# Substitutions in a minibinder for the Rua1 C-terminal domain

A tryptophan projects from a helix at the site examined here, on a transcription regulator Rua1 C-terminal domain-containing protein from Agaricomycetes.

Target sequence: MRRASLFNHSKHPGGICNPPRDPRDLYTPRFVKGKGRSKIGLCPICIESPLRGGRGQKLWLSTKFSAFNYHMQFAHGVSATTGRPFSPPLSYRTSNRRHALKLERSEILEGRCHKCKKWVPVESIKDCEVKVKELFWWKHAATCHQGSQVPGDDDFYEQDDVFRCLEELGL

Starting minibinder, 68 residues in three helices: GELDPPEEEAQFRFLHRRYVHALRVILEGSDVSSDEIFAERQVRQARKNLKSPAQQRRFRRYLERRRQ

Predicted complex (target, then binder):
């Protein structure tokens, strides 16, 4: 498997190899440990460098229970259904909340969903800091999109001169 | 029209996340050592979703801030 064959032994994270479902799968852990209820999987995103979207950290999470699934969907915005990133909003607007409470925003950012066609909040209605600003959109996407993607979403996987150059270098 | 600054920042945040993940998919399993190639691909791919040269320049500056 391409991912396993490129880890050298000095960087091997442990466990056994677990292949992705397809070449574009960002969800499936590439390495797993344990059996049954104690089975854990390595987050394939957190282990990557920050420039490649990760944190350079090994994070092992239960695959038998919800921990791995929750992490992939709501820390990284990767659909458990498709293994792809959730589609972004089609468009954005700011709307006024007429009856906002004291700890609630008077304005809220909304995104247009390609699937249900509704305007959906892309941030918390509460006026507080959050670590992952996209979380509220991803929670909507996880239940609404059911694998649906915006038109043109596959275009960023196009092979181009950069991709071809990397293949020629053996990278 | 044109997005207000908070709306544009949200758009940039979602686009950046998408393009970083797409790049990971393409390059997963490679022993890639050139992060400049990956950053330039993010900017080039984002041009498909950004309407104007001015917005594209603002997105490039957004990416530079995120790398610091």

Every structure here is computed, and every binding outcome is inferred from those models without measurement. Each step alters the running best, initially the starting design. Substitutions and positions always refer to the binder.

1. What follows from A to V at position 10, A to V at position 22 and V to M at position 25? The variant ranks far worse, with no reliable pose. Originally, these first-helix residues meet target Y92, F156/Y157 and R24/L26/Y157, respectively. Larger side chains may crowd those contacts.

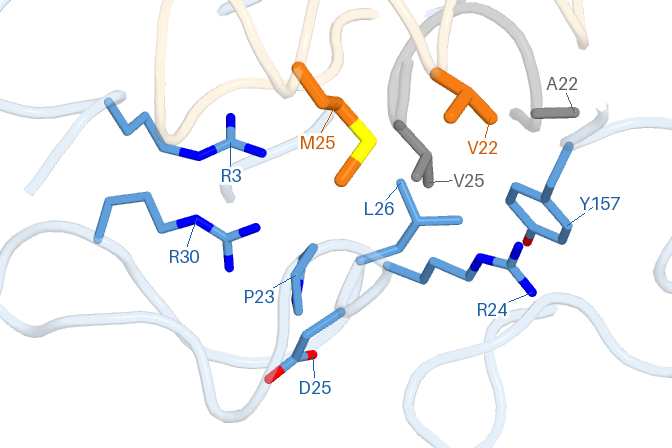
V to M at position 25 and A to V at position 22 (old gray, new orange), overlaid on the earlier pose near target L26 and Y157 (blue). The close-ups each come from a single predicted structure, whose polar contacts are dashed; the description keeps to bonds found in a majority of the models.

2. How do A to G at position 10 and R to K at position 13 fare? They come out far behind in the prediction, which cannot place the binder confidently. Binder A10 previously touches target Y92, and binder R13 lies against target K133 and E134. Flexible glycine may loosen the first helix.

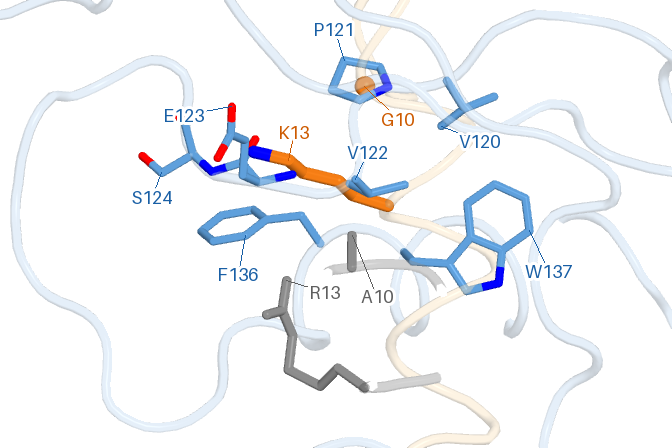
R to K at position 13 and A to G at position 10, overlaid on the earlier pose near target V122 and W137.

3. What about F to D at position 14, A to Y at position 22 and L to Y at position 27? The design ranks far worse, and its placement is uncertain. Binder F14 starts among target P89, Y92, V122 and W137, nonpolar surroundings that probably suit aspartate poorly. The tyrosines add bulk where the first helix meets target F156, Y157 and L166.

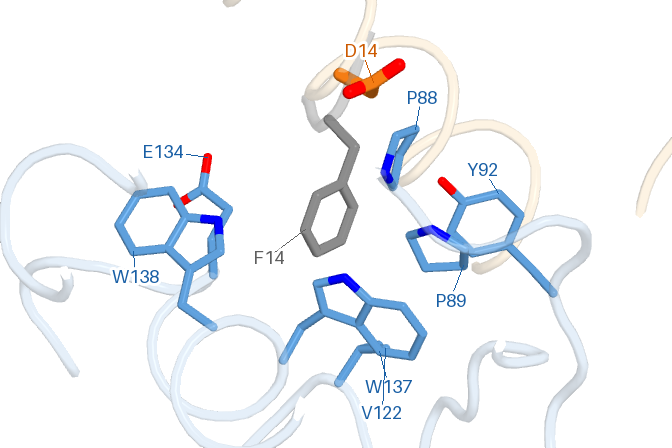
F to D at position 14, overlaid on the earlier pose near target Y92 and W137.

4. What comes of E to Y at position 7, A to L at position 10 and F to V at position 38? They are predicted to destabilize the complex greatly, leaving no dependable pose. Binder E7 originally hydrogen-bonds to target T94, an arrangement tyrosine may not reproduce. Binder F38, in the second helix, only grazes target R52 beforehand.

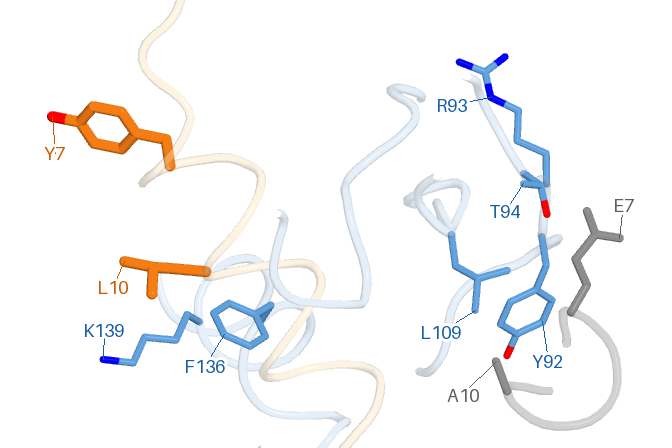
E to Y at position 7 and A to L at position 10, overlaid on the earlier pose near target Y92 and T94.

5. How do D to E at position 35 and R to L at position 41 compare? This second-helix pair ranks better and becomes the running best. Position 35 still touches target L51. Position 41 trades a salt bridge with target D160 for contact with target V162, C165 and L166, a hydrophobic patch that plausibly suits leucine.

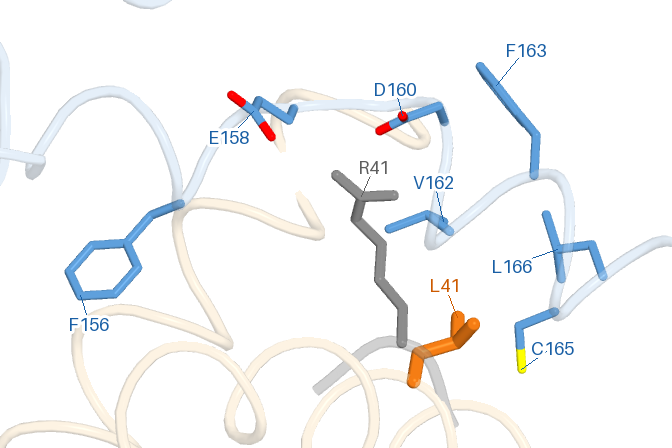
R to L at position 41, with target D160, V162, C165 and L166.

6. What follows from H to F at position 21, S to V at position 30 and R to L at position 66? They are predicted to boost binding and are carried forward. Position 21 stays against target L26, I45 and P85. Binder loop residue V30 hydrogen-bonds to target R52 through its backbone and adds possibly helpful nonpolar contact with target F163. Position 66, in the third helix, makes no consistent contact.

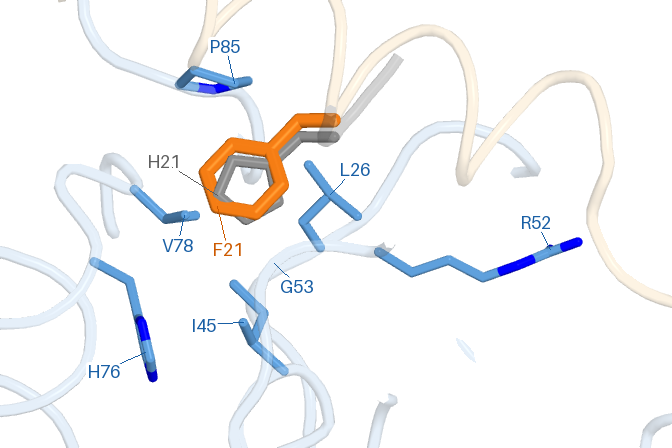
H to F at position 21, with target L26, I45 and P85.

7. What about F to L at both positions 14 and 21? The variant comes out far behind in the prediction, without a trustworthy pose. Leucine is hydrophobic too, but may not fill the space a flat ring occupies beside target W137 or I45.

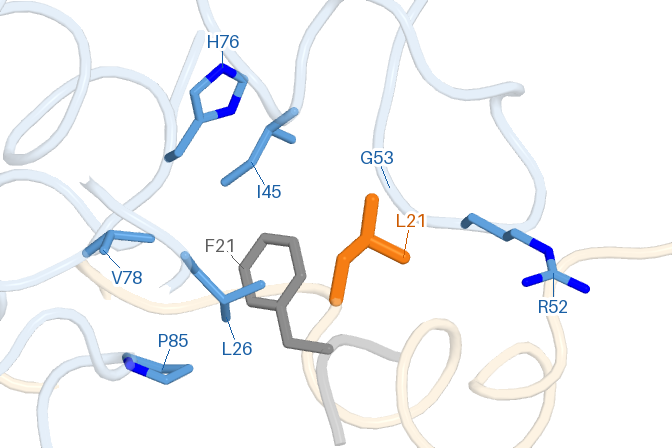
F to L at position 21, overlaid on the earlier pose near target L26 and I45.

8. How do Q to M at position 11, R to K at position 13 and L to D at position 41 fare? They rank far worse, and no convincing complex emerges. Beforehand, binder Q11 touches target Y92, and binder R13 pairs with target E134. Aspartate probably mismatches the target's hydrophobic patch around V162, though its effect is not isolated.

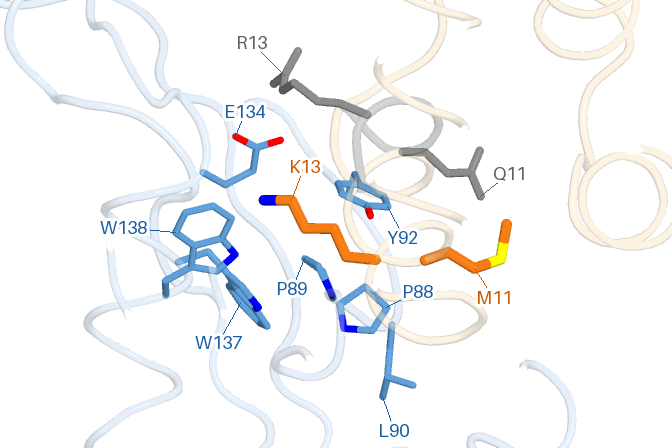
R to K at position 13 and Q to M at position 11, overlaid on the earlier pose near target Y92 and E134.

9. What comes of D to T at position 4 and E to A at position 28? These loop substitutions come out ahead in the prediction and join the running best. The threonine merely brushes target T94, and the alanine gives up faint contacts. Elsewhere, binder F14 reaches target W138, and binder H16 hydrogen-bonds to target L51's backbone. The cause of the gain is unclear.

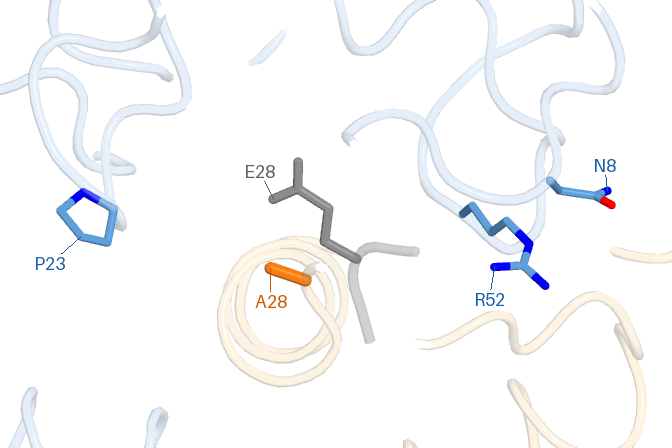
E to A at position 28, with target N8, P23 and R52.

10. How do E to G at position 7 and R to K at position 24 compare? They are predicted to diminish binding sharply. The first-helix lysine keeps a hydrogen bond to target P44's backbone and pairs with target E48. Glycine loses the hydrogen bonds to target T94 and contact with target Y92 and R93, making it the likelier cause.

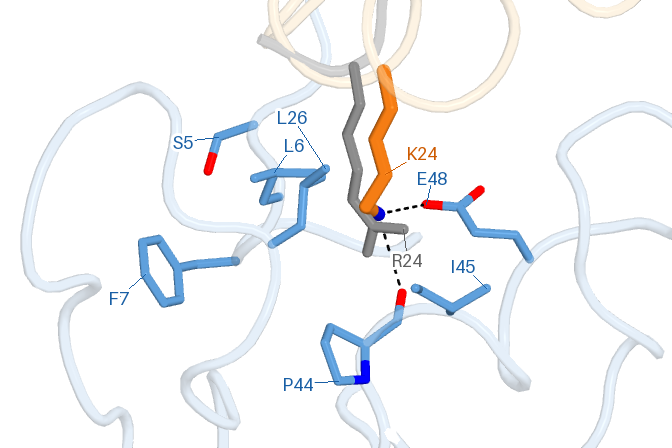
R to K at position 24, with target L6, P44 and E48.

11. What follows from R to Y at position 18 and E to Y at position 35? The design ranks far worse. In the first helix, position 18 exchanges its salt bridge with target D153 for a hydrogen bond. Position 35 loses its bonds to target S49 and R52. Both rings touch the target, but apparently cannot compensate for the lost charge pairing.

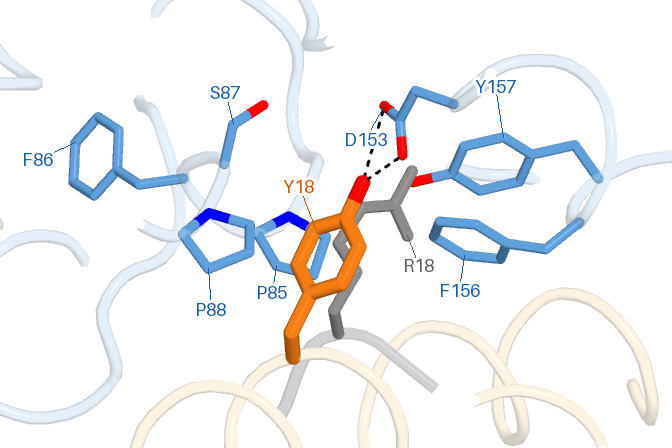
R to Y at position 18, with target P85, D153 and F156.

12. What about G to D at position 29, S to Y at position 33 and Q to E at position 45? They come out far behind in the prediction. The new loop residues make fuller contact with target R2 and R52, but the second-helix glutamate sits near target D160. Repulsion between those acids may outweigh the gains.

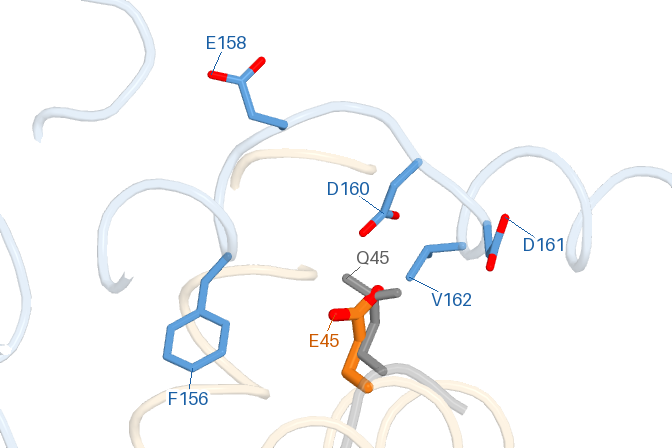
Q to E at position 45, with target D160 and V162.

13. How do F to I at position 21 and D to G at position 31 fare? This step is predicted to destabilize the complex greatly, and the binder shifts. Isoleucine gains target H76 but loses target V78 and P85, while the loop glycine lets go of target R2. A branched side chain may fit less well than a ring.

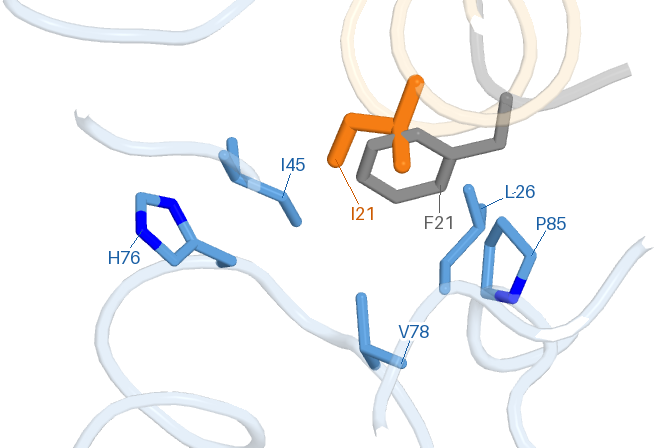
F to I at position 21, with target H76, V78 and P85.

14. What comes of F to S at position 14 and L to M at position 41? The variant ranks far worse and cannot be placed reliably. Methionine remains nonpolar, so suspicion falls on the small, polar serine, which would leave the space beside target V122 and W137 unfilled.

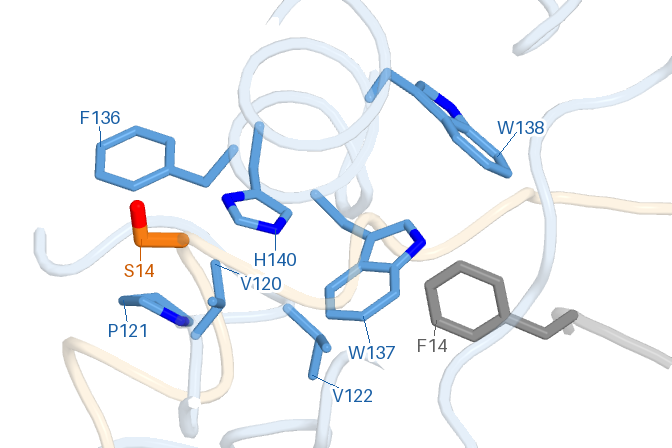
F to S at position 14, overlaid on the earlier pose near target V122 and W137.

15. How do D to E at position 31 and L to R at position 66 compare? They rank worse. Binder E31 forms backbone hydrogen bonds with target R2 and R3, while position 66 loses a light touch on target P50 and L51. These contacts do not clearly explain the decline.

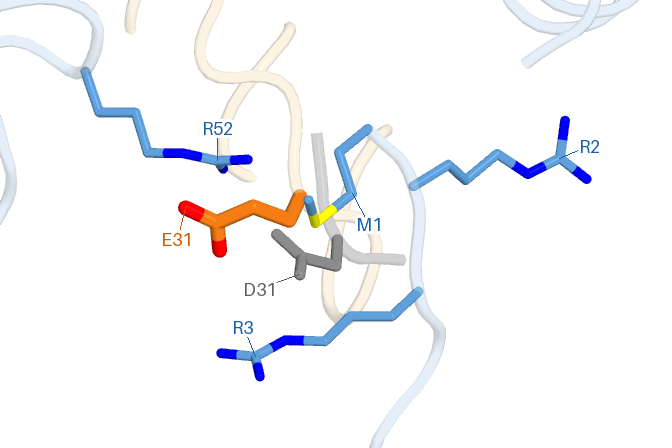
D to E at position 31, with target R2 and R3.

16. What follows from V to Q at position 20 and E to S at position 35? This step is predicted to diminish binding greatly. The first-helix glutamine adds hydrogen bonds to the backbone of target P50 and L51. Serine, however, loses the hydrogen bond to target S49 and the salt bridge with target R52, again suggesting that position 35's acid matters.

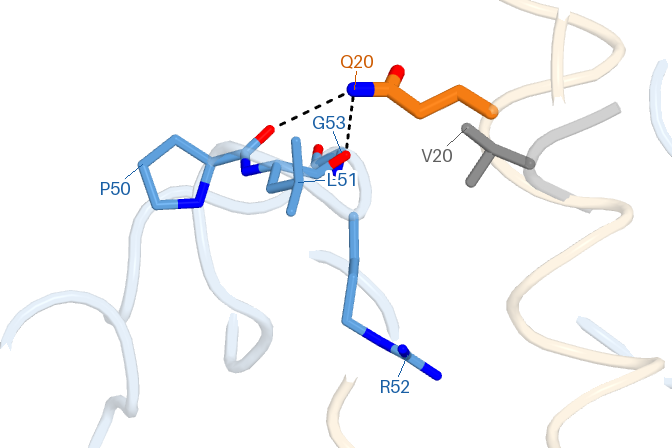
V to Q at position 20, with target P50, L51 and R52.

17. What about Y to L at position 19, F to H at position 21 and R to M at position 67? They come out ahead in the prediction and are kept. The first-helix leucine still meets target F156, and histidine retains target L26, I45 and P85. The third-helix methionine may suit target L51 better than arginine does, and binder R24 regains a salt bridge with target E48. No single substitution can be credited.

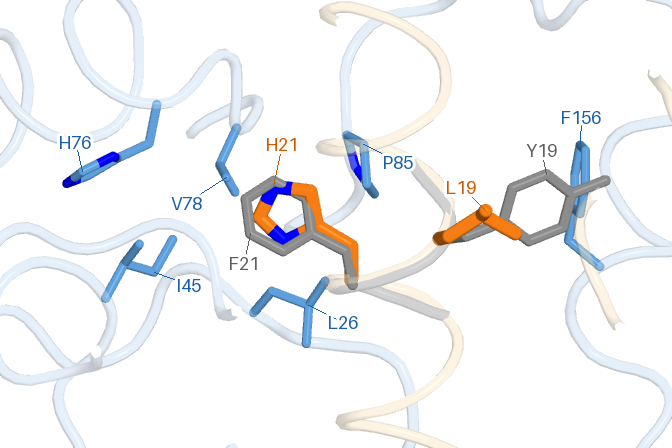
F to H at position 21 and Y to L at position 19, with target L26, I45 and F156.

The best design overall combines steps 5, 6, 9 and 17 and ranks far better than the start: GELTPPEEEAQFRFLHRRLVHALRVILAGVDVSSEEIFAELQVRQARKNLKSPAQQRRFRRYLERLMQ

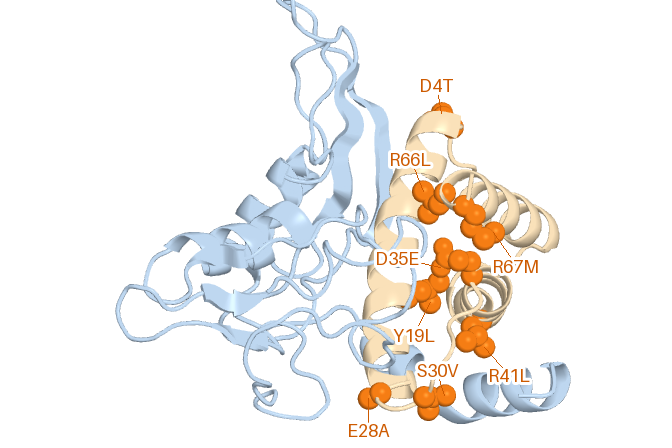
The final complex, with the target pale blue, the binder pale orange and side chains that differ from the start as orange spheres.

The predictions favor a first helix with phenylalanine at position 14, beside target W137, and an aromatic ring, histidine or phenylalanine, at position 21. They also favor glutamate at position 7 for target T94, arginine at position 18 for target D153, and alanines at positions 10 and 22. On the other helices, the preferred designs offer glutamate at position 35 to target R52, leucine at position 41 to the target's V162 patch, and nonpolar side chains at positions 66 and 67 to target L51.

Because substitutions come in groups, each preference is an inference. The predictions argue against removing either ring, crowding the alanine sites, giving up the charges at positions 7, 18 and 35, or placing an acid at position 41 or 45.